Q: An isoleucine on one of the target's strands touches several residues of a nanobody at once. What are the two proteins?

A: The target is a GIY-YIG domain-containing protein from a marine metagenome, possibly just one domain of it. The nanobody binder reaches it with CDR2 and CDR3. All structures and binding effects here are computed, with no experimental measurement behind them.

Q: I have these sequences, numbered sequentially rather than by an antibody scheme.

Target: MASSNCGIYQIRIRVYKICSVPIGKLGTFTFPEGQYTYTGRARKNLTQRIDRHRRFDKKCFWHIDYFLKNENIKIQDINIISQNSTDECIENQKLLQKHASIVAQGFGATDCQNDCGANLLYLNT

Starting binder: QVQLQESGGGTVQPGGSLKLSCSAAPEIASSIRAMGWFRQAPGQEREFVAGIIWKIDYAYYADSVKGRFTISRDNAMNAVYLQMNSVKAEDTAVYYCAAKLRNTISLDPEKYDYWGQGTQVTVSS

The predicted pose of the binder on its target:
């Protein structure tokens, strides 16, 4: 059983239809149809963070909130990558980046150097 | 050979309560990372009801049952329960226990590795 409410997670997201989405002050971007992966980290209140991501009716705070608000964009699943280690997450990100691109540069730019970061990757499928 | 065993199904009046149980066979118990409940009414596809993941002890629910059903686990016995309260006619279905080998929050039945045989729940006056 988990002993803390923290961790690194990945949200698998599908964009069902090409759409233009304003992402706070970062700008408005056109997202092609397909699969996306968002990696996030909660140093505390992980389960509350996950609940928040799964709620549709919420005020937008993070870049991911603006993205998920669009009706053509749906969460497919959420994987718990690790609770206290970034090594496994870093290796996972390296593999994903070989077959992925970034549509909204600067998305989730609050990343820590040793964290996987809060990047949104478009998987070429 | 049975890998997941459901019990507790039966007939219940609208507004009543029923508790379902599911236990994992010893040969798969140590590999399980998440369990959940699905249901299937005649002529319908199997739909997600509730799930729980071990790593962060996180329970999640379909909107149609949120607030009425509670999923829980028994840490010692590798078992999960579904407490069904305030049941409605539309809850009539065969309920299936399912398990998976990853700490993933998912509503998709194709993401689950093991399935029980199902237990009938009938809500009738």
């Amino acid at each position: 059983m988990a002993s803390s409410n923290c961790g690194i997670y990945q949200i698998r997201i599908r964009v069902y239809k090409i759409c233009s989405v304003p992402i706070g002050k970062l700008g408005t971007f056109t997202f092609p149809e397909g699969q996306y992966t968002y990696t996030g980290r909660a140093r505390k209140n992980l389960t509350q963070r996950i609940d928040r991501h799964r709620r549709f009716d919420k005020k937008c705070f993070w870049h991911i909130d603006y993205f998920l608000k669009n009706e053509n964009i749906k969460i497919q699943d959420i994987n718990i990558i690790s609770q206290n280690s970034t090594d496994e997450c870093i290796e996972n990100q390296k593999l994903l980046q070989k077959h992925a691109s970034i549509v909204a540069q600067g998305f989730g730019a609050t990343d820590c150097q040793n964290d996987c970061g809060a990047n949104l990757l478009y998987l070429n499928t | 050979q049975v890998q997941l065993q459901e019990s507790g199904g039966g007939t219940v009046q609208p507004g009543g309560s029923l508790k379902l149980s599911c236990s994992a066979a010893p040969e798969i118990a140590s590999s399980i990372r998440a369990m959940g409940w699905f249901r299937q009414a005649p002529g319908q596809e199997r739909e997600f009801v509730a799930g729980i993941i071990w790593k962060i002890d996180y329970a999640y629910y379909a909107d149609s049952v949120k607030g009425r059903f509670t999923i829980s686990r028994d840490n010692a016995m590798n078992a999960v329960y579904l407490q069904m309260n305030s049941v409605k006619a539309e809850d009539t279905a065969v309920y299936y226990c399912a398990a998976k080998l990853r700490n993933t929050i998912s509503l998709d039945p194709e993401k689950y590795d093991y399935w029980g045989q199902g237990t009938q729940v009938t809500v009738s006056s």

Where do they meet?

A: That isoleucine is the target's Ile80. The binder's CDR2 touches it and a target helix bearing Leu46, Thr47, Ile50, Asp51 and Arg54. CDR3 runs along the target strand from Asp77 to Ile80.

Q: What happens on mutating the binder's leucine 107 to threonine?

A: Leu107, in CDR3, has no steady contact with the target. The mutant ranks about level with the start and is not kept. Threonine makes no lasting contact either, which probably explains the indifference.

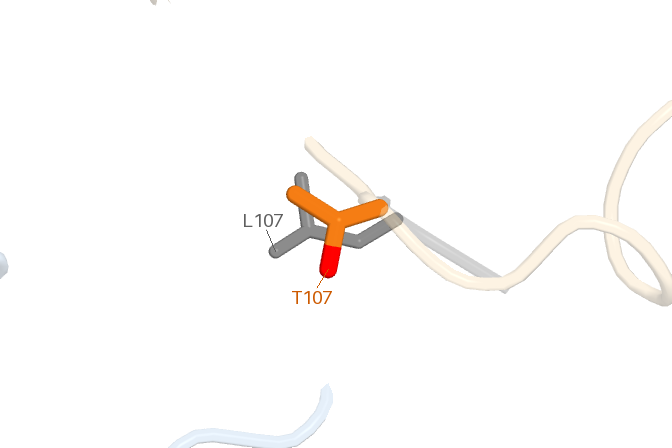
Leucine 107 to threonine, with the old side chain gray and the new orange; target residues, blue in close-ups, are too distant to appear. In every panel, a dashed line is a polar contact in that particular model; a bond that most other predictions lack is treated as absent in the text.

Q: And lysine 55 to isoleucine?

A: Lys55, in CDR2, rests against the target's Ile80 and Gln83. Computed binding goes up, making this the best design so far. Isoleucine keeps both contacts, and the binder's Asn103 now also leans on Ile80. A nonpolar side chain probably suits that greasy neighbor better than a charged one.

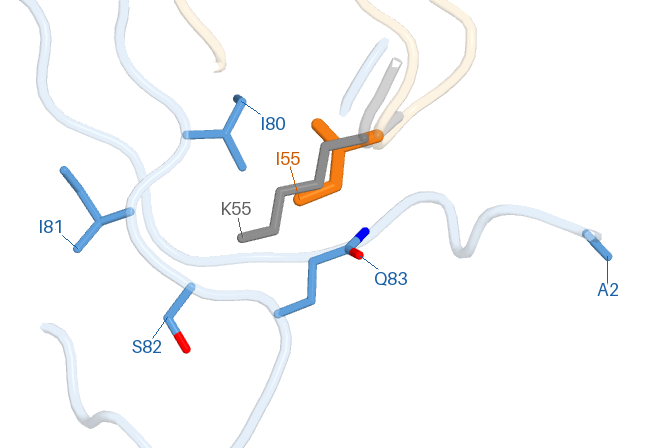
Lysine 55 to isoleucine, near the target's Ile80 and Gln83.

Q: What about tyrosine 58 to lysine, tyrosine 60 to methionine and isoleucine 105 to threonine together?

A: In CDR2, Tyr58 lies on the target's Thr47, Ile50 and Asp51 and hydrogen-bonds to Asp51 and Arg54, while Tyr60 touches Arg54. In CDR3, Ile105 contacts Ile50 and Ile78, pairing backbones with the latter. The mutant ranks far lower, with no reliable placement on the target. Losing so much aromatic and nonpolar surface may be responsible, but no single mutation can be blamed.

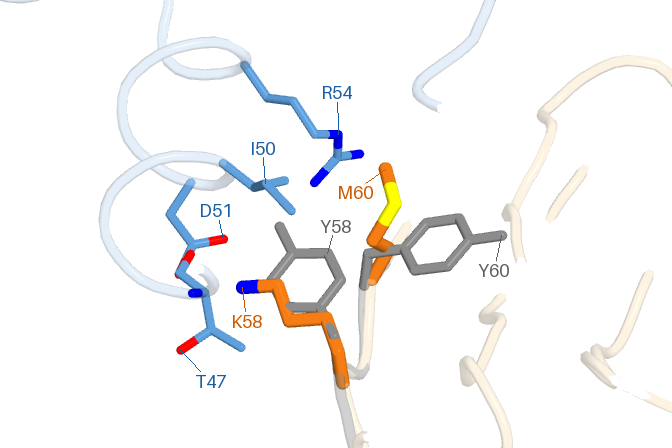
Tyrosine 58 to lysine and tyrosine 60 to methionine, overlaid on the earlier pose beside the target's Thr47, Ile50, Asp51 and Arg54.

Q: Suppose we change isoleucine 56 to glutamine, aspartate 57 to methionine and asparagine 103 to aspartate.

A: Ile56 nestles against the target's Leu46, Thr47 and Ile80, and Asp57 grazes Ser3. Asn103 touches Ile80 and shares a backbone hydrogen bond with it. The modelled interaction gets much weaker, and the binding position becomes uncertain. Polar glutamine in a largely nonpolar patch is a plausible cause, though it is not isolated.

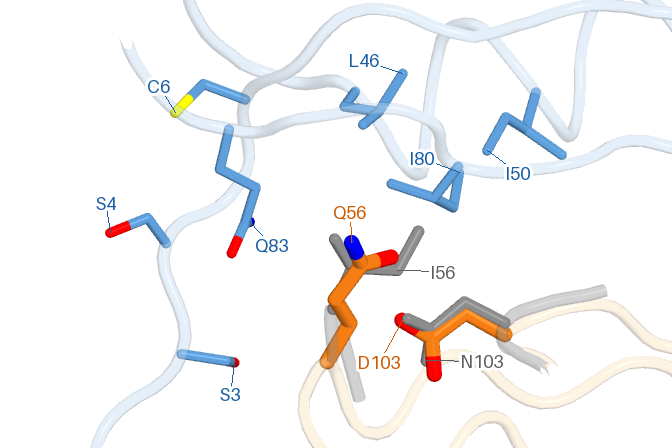
Isoleucine 56 to glutamine and asparagine 103 to aspartate, overlaid on the earlier pose near the target's Leu46, Ile50 and Ile80.

Q: How about tyrosine 58 to phenylalanine, threonine 104 to alanine and isoleucine 105 to methionine?

A: Tyr58 hydrogen-bonds to the target helix, and Ile105 touches Ile50 and Ile78. Thr104 contacts the target's Asp77 and Asn79, hydrogen-bonding to Asn79. Computed binding goes down sharply, leaving no trustworthy pose. Two hydrogen-bonding hydroxyls vanish and a branched side chain changes shape, and any of these could contribute.

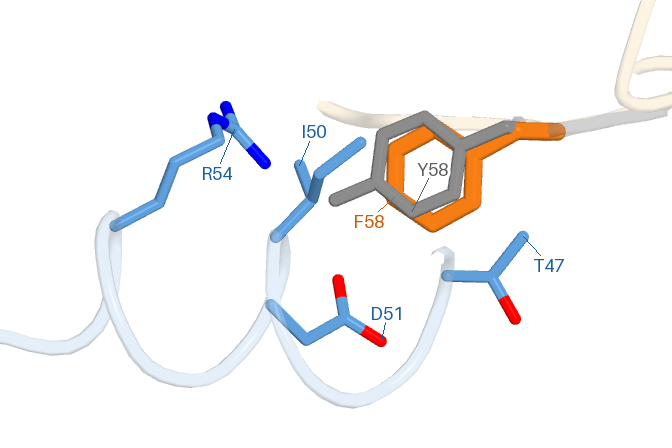
Tyrosine 58 to phenylalanine, overlaid on the earlier pose by the target's Asp51 and Arg54.

Q: What does isoleucine 55 to valine do?

A: Ile55 sits against the target's Ile80 and Gln83. The modelled interaction is essentially unchanged, so isoleucine stays. Valine reaches both residues, suggesting that a smaller branched, nonpolar side chain suffices.

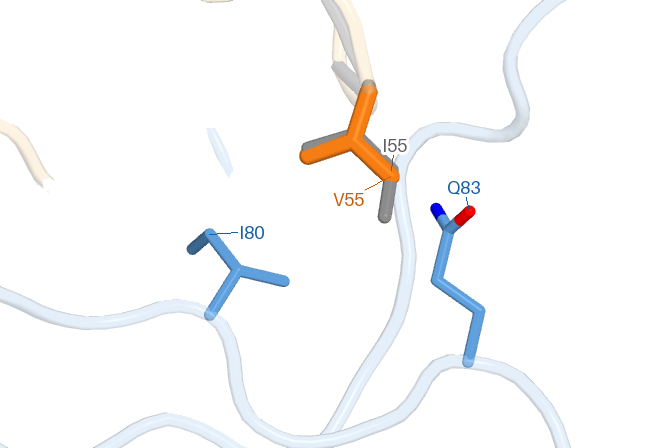
Isoleucine 55 to valine, beside the target's Ile80 and Gln83.

Q: And tyrosine 58 to isoleucine alone?

A: Tyr58 supplies a ring against the target helix and hydrogen bonds to Asp51 and Arg54. This mutant ranks far lower and cannot be placed with confidence. Isoleucine has neither ring nor hydroxyl, so nonpolar character alone appears insufficient here.

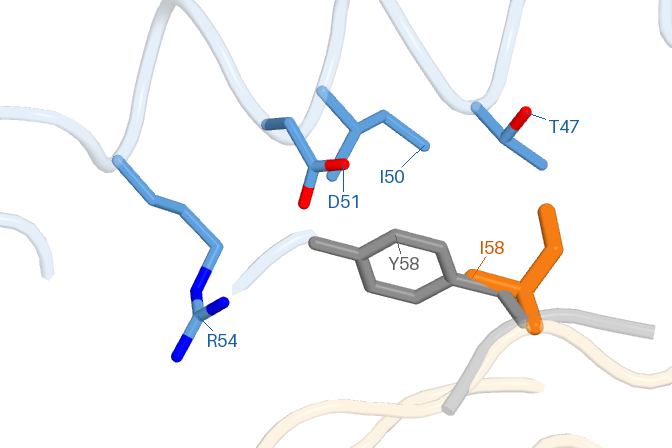
Tyrosine 58 to isoleucine, overlaid on the earlier pose against the target's Thr47, Ile50, Asp51 and Arg54.

Q: What about threonine 104 to tyrosine?

A: Thr104 touches the target's Asp77 and hydrogen-bonds to Asn79. Computed binding goes down a long way. Tyrosine still touches Asn79 and reaches the target's Arg12, hydrogen-bonding there, but loses the Asn79 bond and the Asp77 contact. A hydroxyl close to the backbone probably fits this strand better.

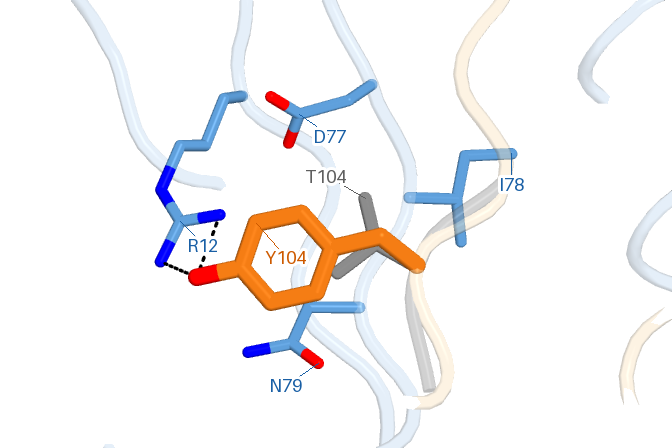
Threonine 104 to tyrosine, among the target's Arg12, Asp77 and Asn79.

Q: Now take asparagine 103 to aspartate, leucine 107 to threonine and lysine 111 to arginine.

A: Asn103 touches the target's Ile80 and bonds to its backbone, and Leu107 here brushes Arg54. Lys111, in CDR3, sits near the like-charged Arg12, without the salt bridge to Asp77 it has in the starting design. The modelled interaction gets stronger, and all three mutations join the best design so far.

Asp103 keeps the backbone bond but otherwise loses touch with Ile80, and Thr107 still only brushes Arg54. Arg111 remains near Arg12 and forms a salt bridge with Asp77. That bridge may explain the gain, though the arginine is not tested alone.

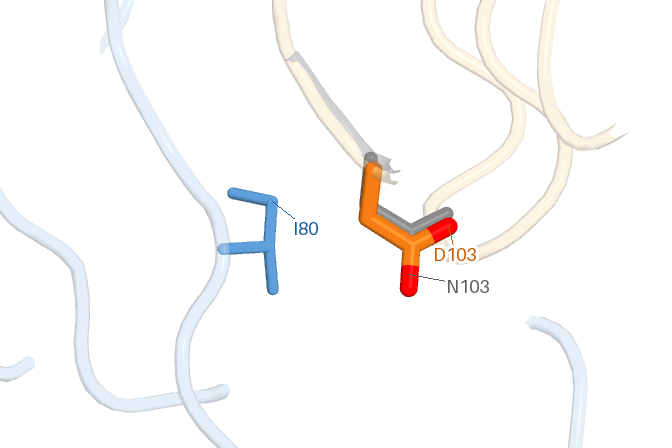
Asparagine 103 to aspartate, beside the target's Ile80.

Q: What follows from isoleucine 55 to tryptophan, isoleucine 56 to tyrosine and aspartate 57 to serine?

A: Both isoleucines touch the target's Ile80, with Ile55 also meeting Gln83 and Ile56 meeting Leu46 and Thr47. Asp57 skims Ser3. The mutant ranks far lower, and no dependable pose emerges. Two large rings may crowd this patch, although the mutations' effects cannot be separated.

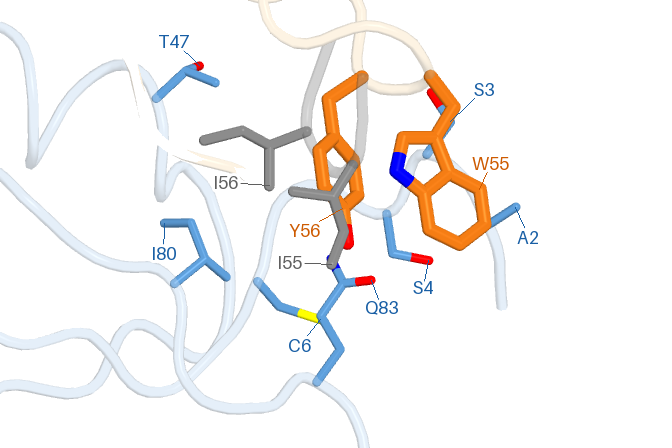
Isoleucine 55 to tryptophan and isoleucine 56 to tyrosine, overlaid on the earlier pose near the target's Thr47, Ile80 and Gln83.

Q: And isoleucine 55 to serine, tyrosine 60 to glutamate and serine 106 to arginine?

A: Ile55 covers the target's Ile80 and Gln83, Tyr60 rests on Arg54, and Ser106, in CDR3, lightly contacts Gln76 and Asp77. Computed binding goes down steeply, with no settled pose. The new charges look complementary to Arg54 and Asp77, but lost packing or added bulk may outweigh that.

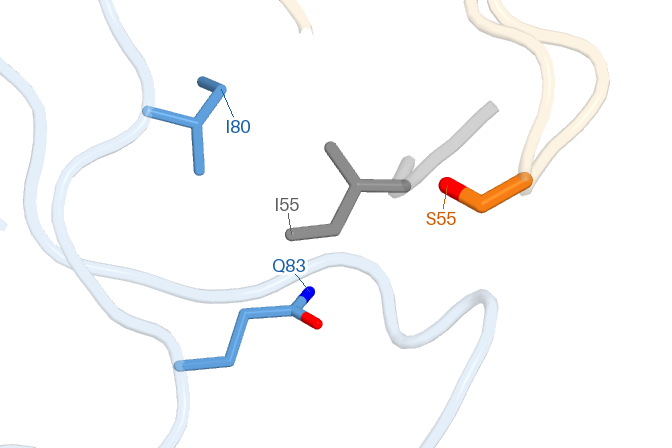
Isoleucine 55 to serine, overlaid on the earlier pose by the target's Ile80 and Gln83.

Q: What about just serine 106 to leucine?

A: Ser106 only grazes the target's Gln76 and Asp77. The modelled interaction gets far weaker, and the binder's placement is unresolved. Such faint contacts don't explain this; perhaps the loop needs a small residue here.

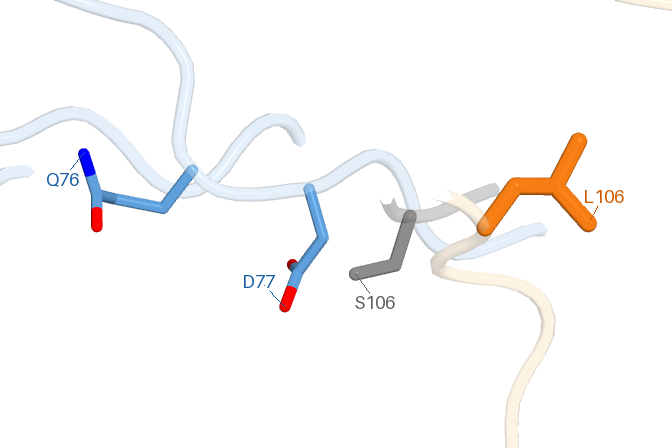
Serine 106 to leucine, overlaid on the earlier pose near the target's Gln76 and Asp77.

Q: How does tyrosine 60 to phenylalanine fare?

A: Tyr60 lies against the target's Arg54. The mutant ranks lower. Phenylalanine keeps that contact and adds Ile78, which the binder's Ile53 and Tyr58 now touch too, and Ile53 also gains Ile80. However, the binder's Thr104 loses Asp77, and Ile105 stops packing against Ile50 and Ile78. The interface seems to shift toward CDR2 at CDR3's expense.

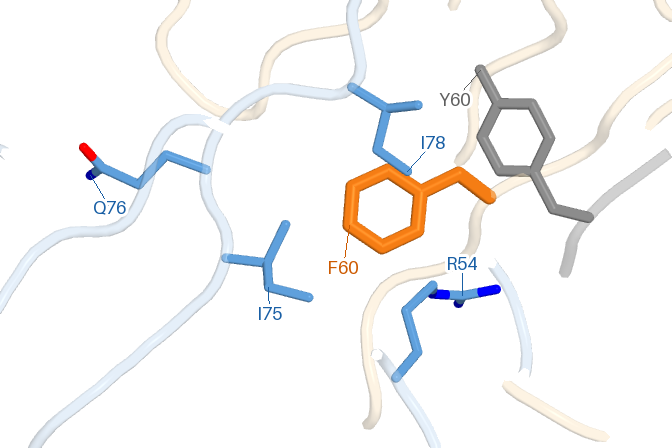
Tyrosine 60 to phenylalanine, near the target's Arg54 and Ile78.

Q: What if we combine isoleucine 55 to leucine, tyrosine 58 to phenylalanine and arginine 111 to tyrosine?

A: Ile55 touches the target's Ile80 and Gln83, Tyr58 hydrogen-bonds to Asp51 and Arg54, and Arg111 pairs with Asp77. Computed binding goes down heavily. Leu55 keeps its contacts and adds a backbone hydrogen bond to Ser3. Phe58 stays on the helix without either hydrogen bond. Tyr111 hydrogen-bonds to Arg12 and touches Asp77, but cannot form a salt bridge. The lost polar links probably cost more than the new ones return.

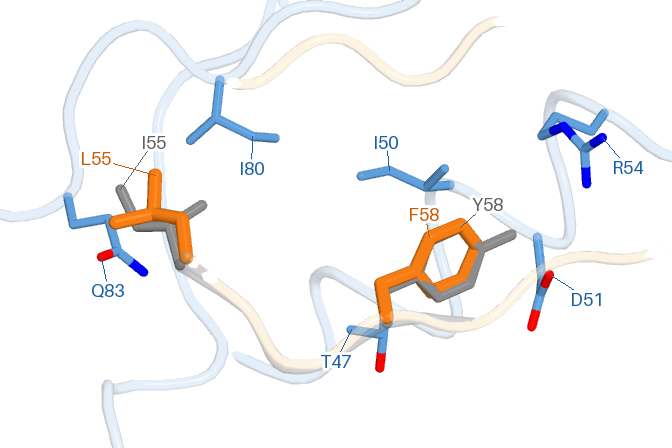
Tyrosine 58 to phenylalanine and isoleucine 55 to leucine, with the target's Asp51, Arg54, Ile80 and Gln83.

Q: And threonine 104 to tyrosine, now with Asp103, Thr107 and Arg111 in place?

A: Thr104 still touches the target's Asp77 and hydrogen-bonds to Asn79. The mutant ranks far below the best design so far. Tyrosine merely rests on Asn79, again suggesting that threonine's short-range hydrogen bond and fit matter.

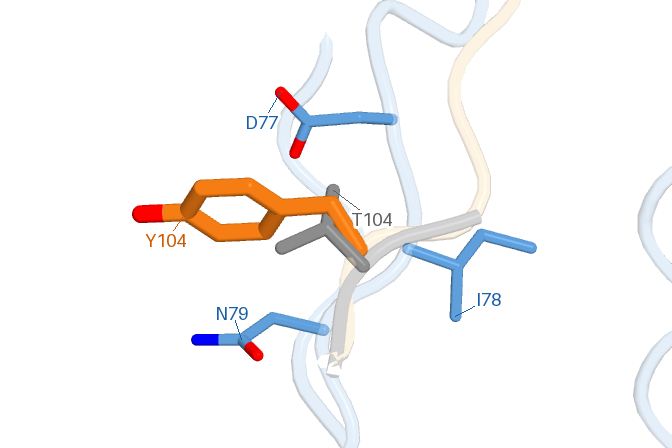
Threonine 104 to tyrosine, beside the target's Asp77, Ile78 and Asn79.

Q: Which design is best overall?

A: The one carrying lysine 55 to isoleucine, asparagine 103 to aspartate, leucine 107 to threonine and lysine 111 to arginine. It ranks far higher than the start, with a confidently predicted interface.

Final binder: QVQLQESGGGTVQPGGSLKLSCSAAPEIASSIRAMGWFRQAPGQEREFVAGIIWIIDYAYYADSVKGRFTISRDNAMNAVYLQMNSVKAEDTAVYYCAAKLRDTISTDPERYDYWGQGTQVTVSS

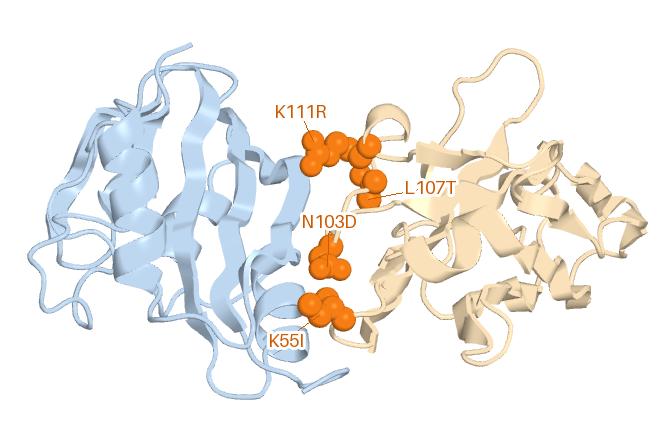
The final complex, target pale blue and binder pale orange, with side chains that differ from the start as orange spheres.

Q: What does this target want from a binder?

A: Around the target's Ile80, the predictions favor compact nonpolar side chains: isoleucine or valine at binder position 55, with Ile56 retained. Against the helix they favor Tyr58, bonding to Asp51 and Arg54, and Tyr60 beside it.

Along the strand, they favor backbone pairing from binder positions 103 and 105, Thr104 bonding to Asn79, and Ile105 against Ile50 and Ile78. Arginine at 111 suits Asp77, though the evidence comes from combined mutations. Position 107 accepts leucine or threonine.

They argue against replacing either tyrosine, or adding bulk at 104 or 106. Large rings or polar residues at 55 and 56 also look risky, though those replacements appear only alongside other mutations.